# Shaping a minibinder against a RelE/ParE family toxin

The target was a type II toxin-antitoxin system RelE/ParE family toxin from Sphingomonadaceae, possibly one domain of it: MTVGYVLSAAAEADLRDIIRYTRRQWGDTQTRAYIAKLQCGIESVSAGQGVFRDMTALYPGLRMVHCEHHFIFCLPRAKAPALVVAMFHERMDLMTRVADRLK

The starting design was an 89-residue minibinder: DPVEEFLELSEDEMFKQMRAFVQELLEKLKSMSEEERREYVERILDIAYEYYKKEGKYGAMFLMMALMARMERNGFNTDVFKEFVKKNQ

Predicted complex (target, then binder):
């Protein structure tokens, strides 16, 4: 079964920032391993499989998973791949960043 | 105290109950003056931040985020959240 997802432009930028930071801190091998884990988390939350949080309290239909050291937010769509809207490090100012992203 | 009782829940339980609890808080806020709402929300933020900061409870952070989002949707003044973020930078 193939369940697709698409990153928003903002989420693509988030991913690029994660790759840049992790490569600088830990090098290519550990970066690829880390990104592979995030991709598994994205696939799981996008398919509605595994453990994810219903974040409808913040925004209708929003799903969240805490994968490794990042929170991944996505919006499932009825006739399109789920839309990943954000990937924020757990130590970021989530209150401001999530509010701004979901406007 | 209902807020402390919520924050003492496990992370899993906090996320499961969050929508209902935030709705309960909203109903209380609707019966308050703007000054009363500001004071009540400031207290919630101070308590929740301590649970987040000292115990690493992400549910506490998401409670604050969800309350802010719901207050905005209901047209309440949310300046207290902006001030809170500035104070705790």
């Amino acid at each position: 079964m193939t369940v697709g997802y698409v990153l928003s432009a903002a989420a693509e930028a988030d991913l690029r920032d994660i790759i840049r930071y992790t490569r600088r801190q830990w090098g290519d091998t550990q970066t690829r391993a880390y990104i592979a884990k995030l991709q598994c988390g994205i696939e799981s939350v996008s398919a509605g499989q595994g453990v994810f949080r219903d974040m409808t309290a913040l925004y209708p239909g929003l799903r969240m998973v805490h994968c490794e050291h990042h929170f991944i937010f996505c919006l499932p769509r009825a006739k399109a791949p789920a839309l990943v809207v954000a990937m924020f490090h757990e130590r970021m100012d989530l209150m401001t960043r999530v509010a701004d992203r979901l406007k | 105290d209902p807020v402390e009782e919520f924050l003492e829940l496990s992370e899993d339980e906090m996320f499961k109950q969050m929508r209902a609890f935030v709705q309960e808080l909203l109903e209380k806020l609707k019966s308050m003056s703007e000054e009363e709402r500001r004071e009540y929300v400031e207290r919630i933020l101070d308590i929740a931040y301590e649970y987040y900061k000292k115990e690493g409870k992400y549910g506490a952070m998401f409670l604050m985020m969800a309350l802010m989002a719901r207050m905005e949707r209901n047209g309440f003044n949310t300046d207290v959240f902006k001030e809170f973020v500035k104070k705790n930078q």

The site combined target strand residues M64, H66, F71 and F73, a loop from R53 to Y59, and a stretch from E90 to K103 with a largely hydrophobic helix. From the binder's second helix, D12 formed a salt bridge with target R53, while F15 and R19 lay against the loop. The fourth helix set Y58 and F62 on the strands and M65 against the target helix. Binder M61, M64, M68, F81 and V85 gathered around target M95.

Nothing here was measured: all structures and binding effects were computational predictions. Each design added mutations to the current lead and was compared with it.

## The strand surface and the loop beside it

The predicted affinity class for F62V/R73W was severely compromised. Binder F62 had reached target M55, M64, F71 and F73, whereas valine reached only M55, and binder F15 also lost contact with target M55 and M64. Tryptophan at binder position 73 found no steady partner. The small valine probably left a hydrophobic hollow underfilled, though the two mutations were not separated.

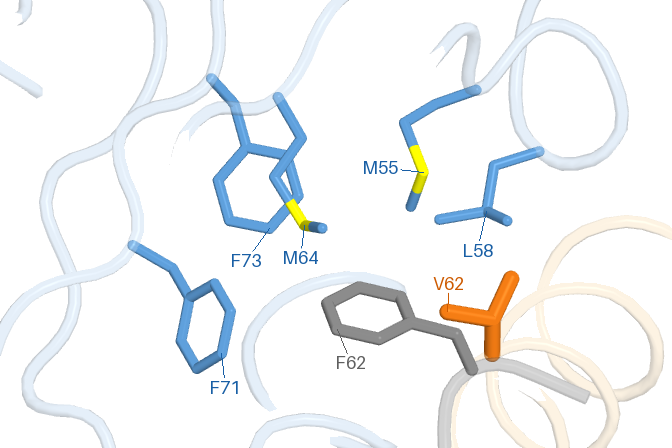
F62V beside target M55, L58, M64, F71 and F73, with the old side chain gray, the new one orange and target residues blue. The close-ups each come from a single predicted structure, whose polar contacts are dashed; a bond that most other predictions lack is treated as absent in the text.

R19Y/Y58E was computed to be unfavorable for binding. Binder Y19 kept target T56 and added A57. Binder E58 hydrogen-bonded to target H66 and still touched F71, but lost the tyrosine's packing on E90. Replacing an aromatic ring with a negative charge near another glutamate may have cost more than the new bond returned.

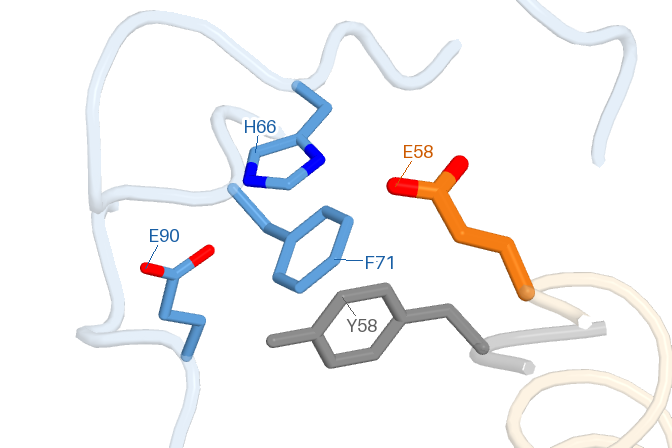
Y58E with target H66, F71 and E90.

The predicted effect of F15Y/R19A/M61R was much weaker binding. Binder Y15 kept the phenylalanine's partners, target R53, M55 and M64, while A19 traded T56 for A57. Binder R61 left target M95, packed on L94 and hydrogen-bonded to the backbone of E90 and M92. Placing a hydroxyl and a charge in greasy surroundings may have carried a desolvation cost.

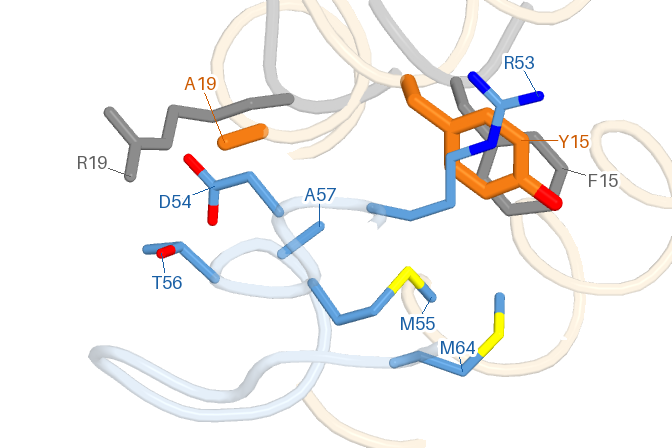
F15Y and R19A along target R53 to A57 and M64.

The predicted binding call for E11D/F15H/M64A/A69W was a large loss. The complex could not be modelled reliably, so the new contacts were unknown. The mutations had made binder position 15 more polar, trimmed a side chain resting on target M95, and put a bulky ring near target L58, any of which could have mattered.

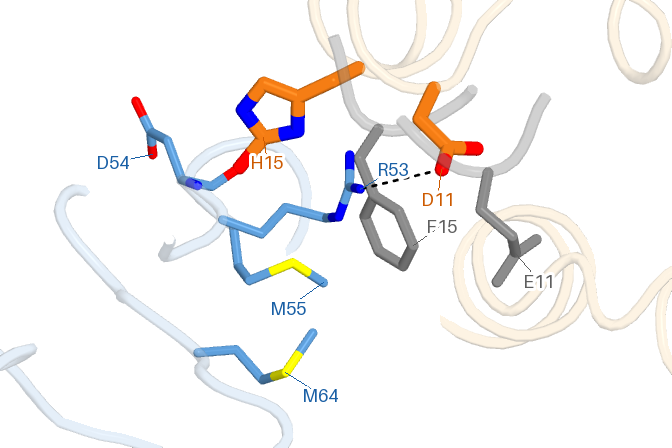
F15H and E11D near target R53, D54, M55 and M64.

## The loop backbone and the helix around M95

With M68N/R70Q, the modelled hold of the binder on the target tightened. Binder R70 had only grazed target A57, but glutamine hydrogen-bonded to its backbone, a natural job for an amide beside an exposed loop. Binder N68 gave up most of the methionine's contact with target M95, suggesting that this packing was dispensable. The pair became the current lead, in which binder R73 also hydrogen-bonded to the backbone of target L58 and binder A69 rested on that leucine.

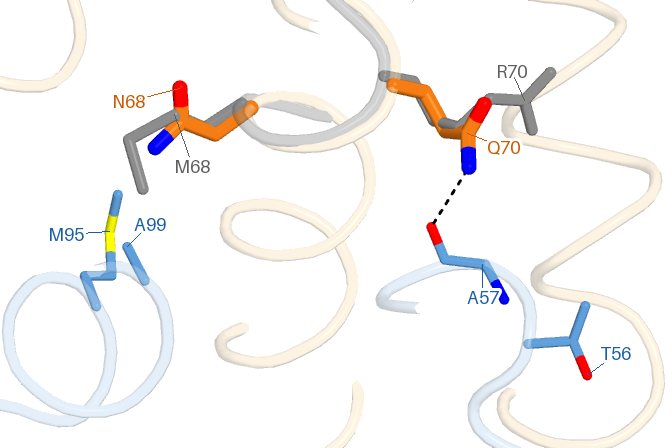
R70Q and M68N with target T56, A57, M95 and A99.

For D12Y/M65Y/A66Y/R73Y, predicted affinity was badly compromised, and no dependable pose emerged. Tyrosines replaced the binder residues that paired with target R53, packed on L58, L94, M95 and V98, sat against A57, and bonded to the L58 backbone. Crowding and lost polar bonds were both plausible causes.

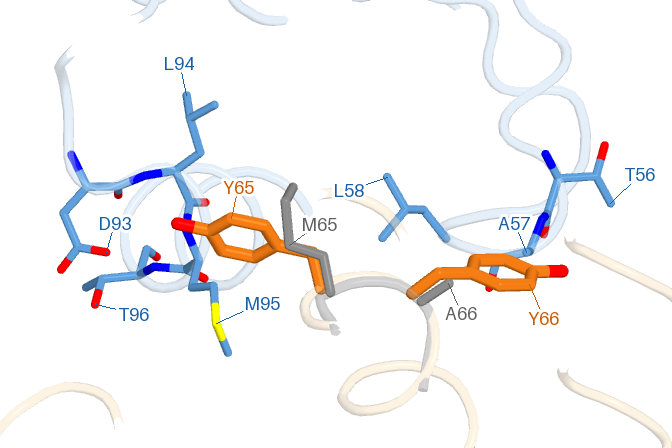
M65Y and A66Y laid onto the earlier design's pose, near target T56 to L58 and D93 to T96.

M61L/R73M was predicted to be strongly unfavorable for binding. Binder L61 kept target M95 and added L94, but binder M73 made no steady contact. Methionine lacks arginine's hydrogen-bond donors, so losing the bond to the backbone of target L58 was the more visible explanation.

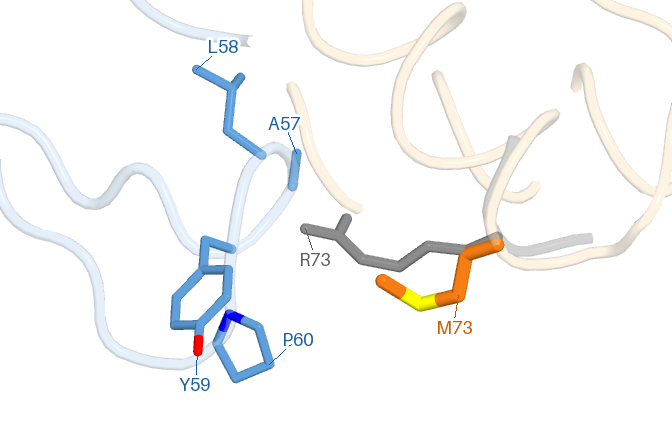
R73M beside target A57, L58, Y59 and P60.

The modelled effect of D12N/A69G was that binding became far weaker. Binder N12 still hydrogen-bonded to target R53, but a neutral amide could not preserve the salt bridge. Binder G69 lost the alanine's contact with target L58, and glycine also tends to destabilize helices. Each small change thus removed something that may have been useful.

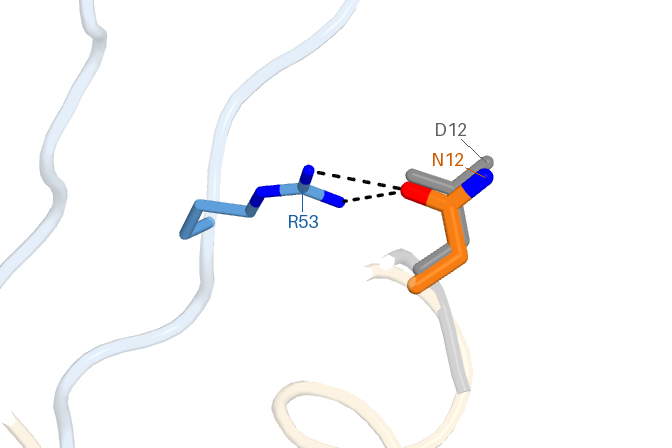
D12N facing target R53.

The computed call for R19M/A66S/Q70E/V85A was a heavy loss, and the binder shifted on the target. Binder M19 covered target T56 and A57, and S66 stayed on A57. Binder E70, however, lost the glutamine's backbone bond, perhaps because a carboxylate cannot donate a hydrogen bond, and binder A85 no longer held target M95. The shift made blame hard to assign.

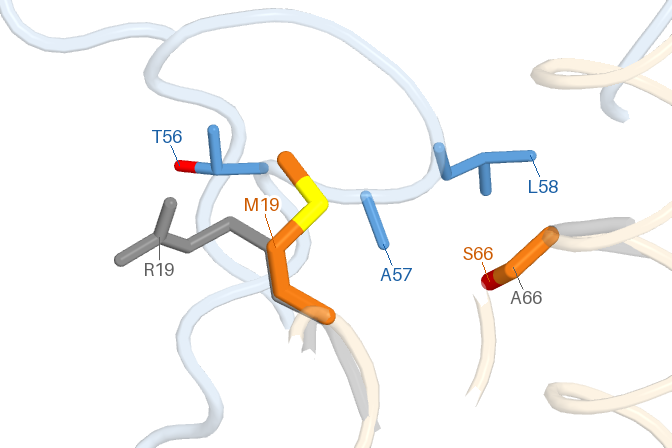
R19M and A66S beside target T56, A57 and L58.

With R19Q/A69E, the binder's predicted hold loosened. Binder Q19 still lay on target T56 and E69 on target L58, while binder R73 added packing on target Y59. These contacts did not explain the decline, although a charge pressed against leucine may have been costly.

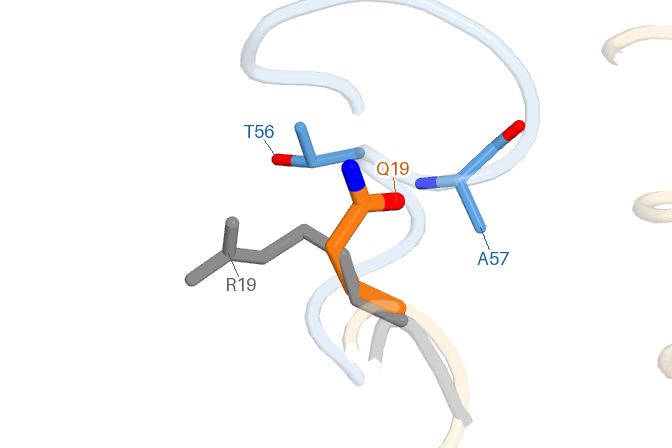
R19Q next to target T56 and A57.

The predicted affinity class for E11L/M64L fell steeply. Binder L11 only brushed target R53, as the glutamate had, and binder L64 packed on target M95, as the methionine had. The contacts offered no explanation for so large a drop.

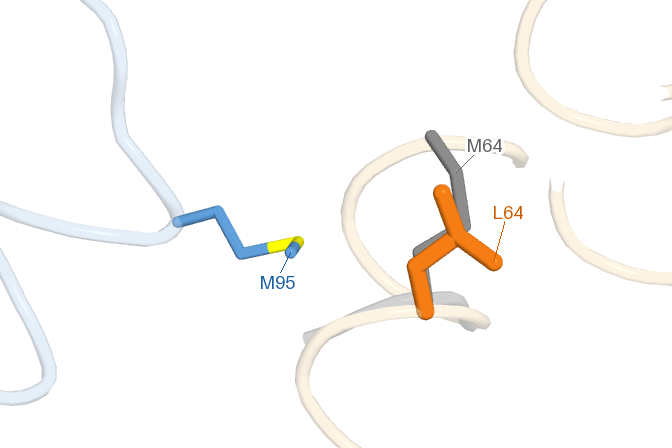
Binder M64L against target M95.

## The aromatic contacts and the hydrophobic center

Y58V/V85L was computed to be very unfavorable for binding. In the current lead, binder Y58 packed on target H66, F71 and E90 and hydrogen-bonded to E90. Valine retained only F71, apparently too short to span that surface. Binder L85 stayed on target M95 and binder M61 gained L94, without making up the difference.

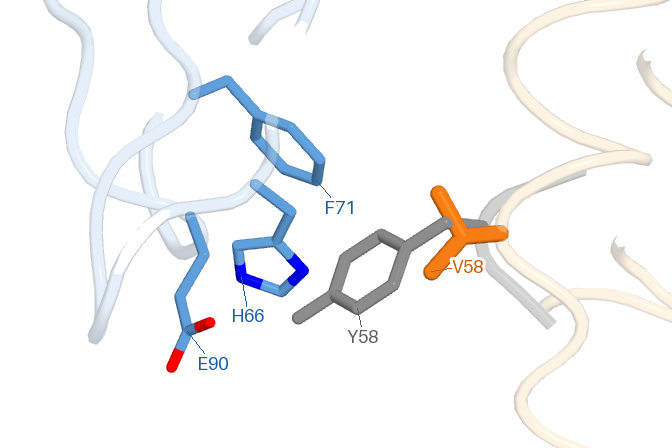
Y58V with target H66, F71 and E90.

The predicted effect of F15M/A69D was much weaker binding, with the binder's placement left uncertain. Binder F15 had covered target R53, M55 and M64, and A69 had touched target L58. Losing the rigid ring or bringing a charge up to the leucine could each have hurt, but there were no reliable new contacts to inspect.

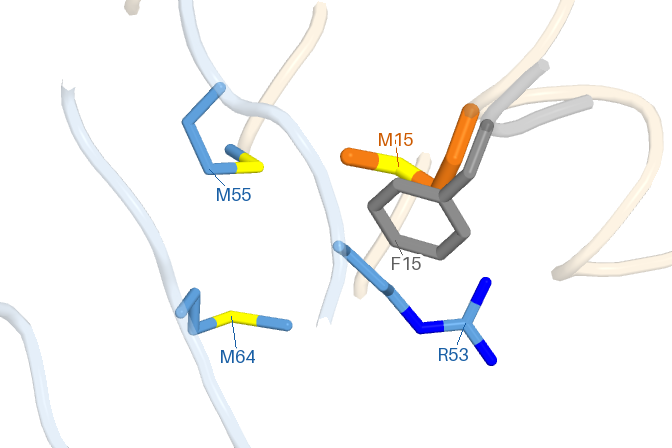
F15M near target R53, M55 and M64.

The modelled binding call for D12Q/F15G/M65A/A69L was a major loss. Binder Q12 let go of target R53, though binder E11 took up a salt bridge there. Binder G15 merely skimmed target D54, and A65 kept target M95 and V98 but lost L58 and L94. Binder L69, meanwhile, extended from target L58 to A99, L102 and K103. That extra reach was probably outweighed by the side chains removed elsewhere.

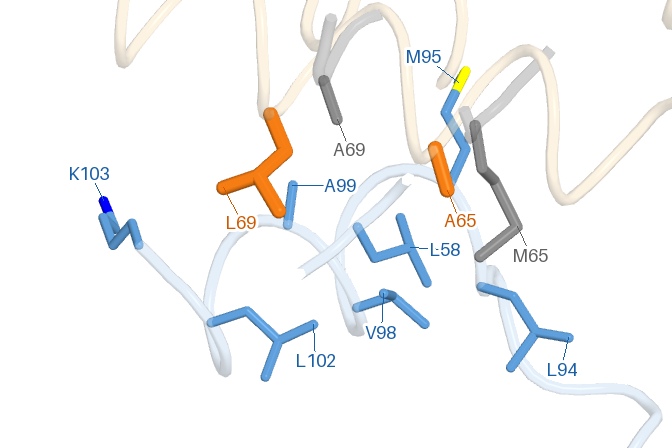
M65A and A69L with target L58, L94, M95, V98, A99, L102 and K103.

With M18L/R19Y/E39K/F81V, the computed hold on the target tightened. Binder L18 packed on target A57, where the methionine had only grazed M55. Binder Y19 covered target T56 and A57, and Q70 added packing on A57. Binder K39 had no steady target contact, and V81 largely withdrew from target M95. Better coverage of the loop was a plausible reason, but R19Y had also appeared in the losing design with Y58E and could not be credited alone. All four mutations entered the current lead.

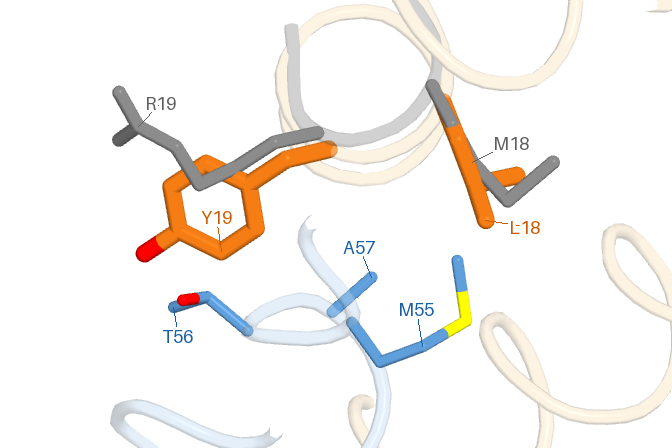
R19Y and M18L over target M55, T56 and A57.

For F15Y/Y58F/F62Y/A66M, predicted affinity was greatly compromised, and the binder changed position. Binder Y15 left target M55 and M64 and hydrogen-bonded to the D54 backbone. Binder Y62 lost target M55, L58 and F73 while picking up R53. Binder F58 kept the tyrosine's packing partners, and M66 reached target L58 as well as A57. Binder L18 lost target A57, and Y19 lost T56. The added hydroxyls and bulk may have pushed the helices out of their close fit.

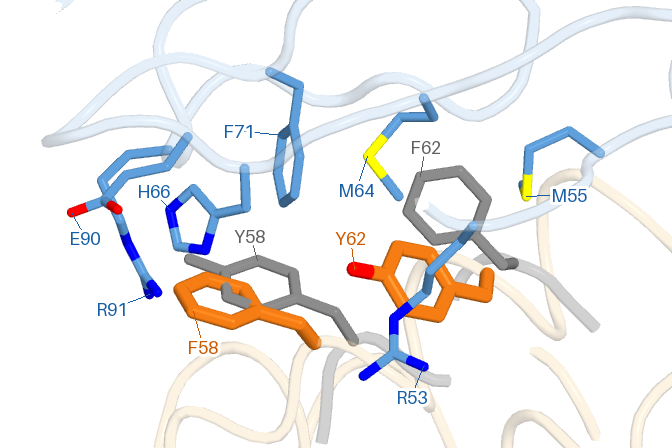
F62Y and Y58F among target R53, M55, M64, H66, F71, E90 and R91.

F21M/M65V/A69V was predicted to be favorable for binding. Binder V65 kept target L94, M95 and V98 while releasing L58, and binder V69 packed on target A99 where alanine had touched L58. Binder position 21 had no steady target contact before or after. Binder L18 gained target M55, although binder Y58 lost E90, M61 lost M95 and F62 lost L58. The compact valines may have seated the binder better along the target helix, and this design became the current lead.

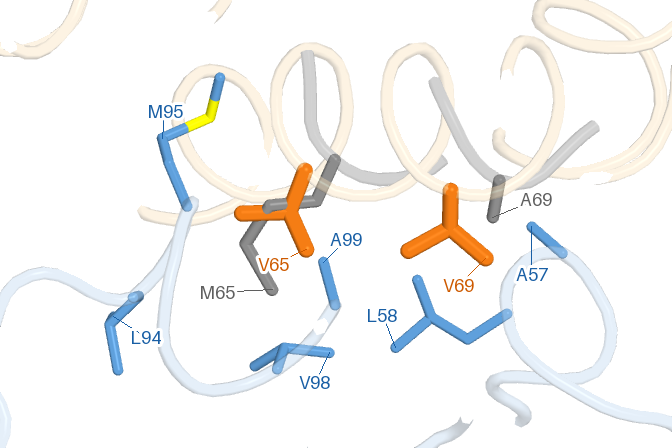
M65V and A69V beside target A57, L58, L94, M95, V98 and A99.

The computed effect of E11L/D12N/F62Y/V65L was far weaker binding, and the complex had no trustworthy pose. The mutations removed the binder's negative charges near target R53, added a hydroxyl against the hydrophobic strand surface, and enlarged the residue on target L94, M95 and V98. The first three had each appeared in an earlier losing design, but no single cause was isolated.

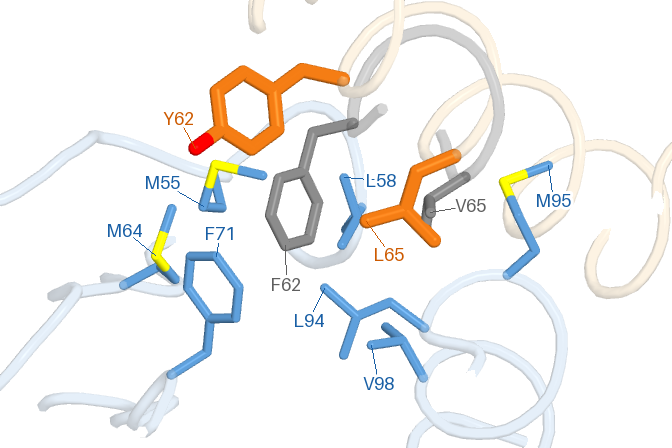
F62Y and V65L near target M55, L58, M64, F71, L94, M95 and V98.

## The whole interface

The best design carried M18L/R19Y/F21M/E39K/M65V/M68N/A69V/R70Q/F81V. It was predicted to bind far better than the start, with a confidently modelled interface.

Its sequence was: DPVEEFLELSEDEMFKQLYAMVQELLEKLKSMSEEERRKYVERILDIAYEYYKKEGKYGAMFLMVALNVQMERNGFNTDVVKEFVKKNQ

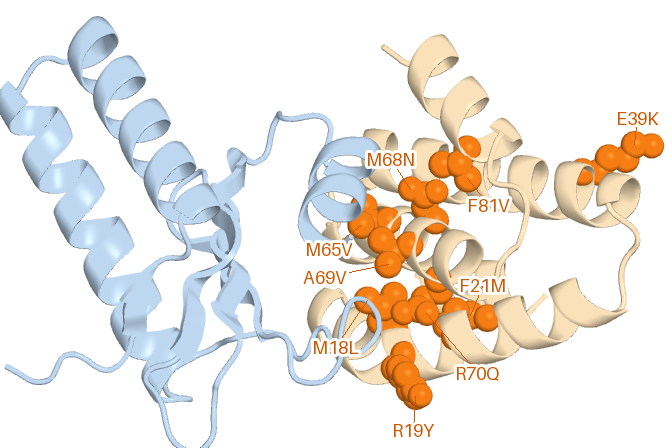
The whole final complex, with the target pale blue, the binder pale orange and side chains that differed from the start as orange spheres.

Mutations always came in groups, so the preferences at individual positions remained inferences. At the center, the predictions favored phenylalanine at binder position 15, on target R53, M55 and M64, and at position 62, on target M55, M64, F71, F73 and L94. They favored tyrosine at binder position 58, over target H66 and F71. Every design that replaced one of these rings fared worse.

Along the target loop, the predictions favored binder D12 paired with R53, L18 and Y19 covering M55 to A57, a small A66 against A57, and Q70 and R73 bonding to the backbone of A57 and L58. Along the target helix, they favored compact hydrophobic valines at binder positions 65 and 69, supported by M61, M64 and V85. At the rim, binder E72 formed a salt bridge with target K103 and Q89 hydrogen-bonded to target D93, though neither was varied.

The changes to avoid, according to the predictions, were neutralizing binder position 12, removing the hydrogen-bond donors at 70 and 73, adding hydroxyls at 15 or 62, enlarging 66, and placing a charge or a bulky ring at 69. Overall, they favored a binder that kept its aromatic anchors, satisfied the loop's polar groups and met the target helix with modestly sized hydrophobic side chains.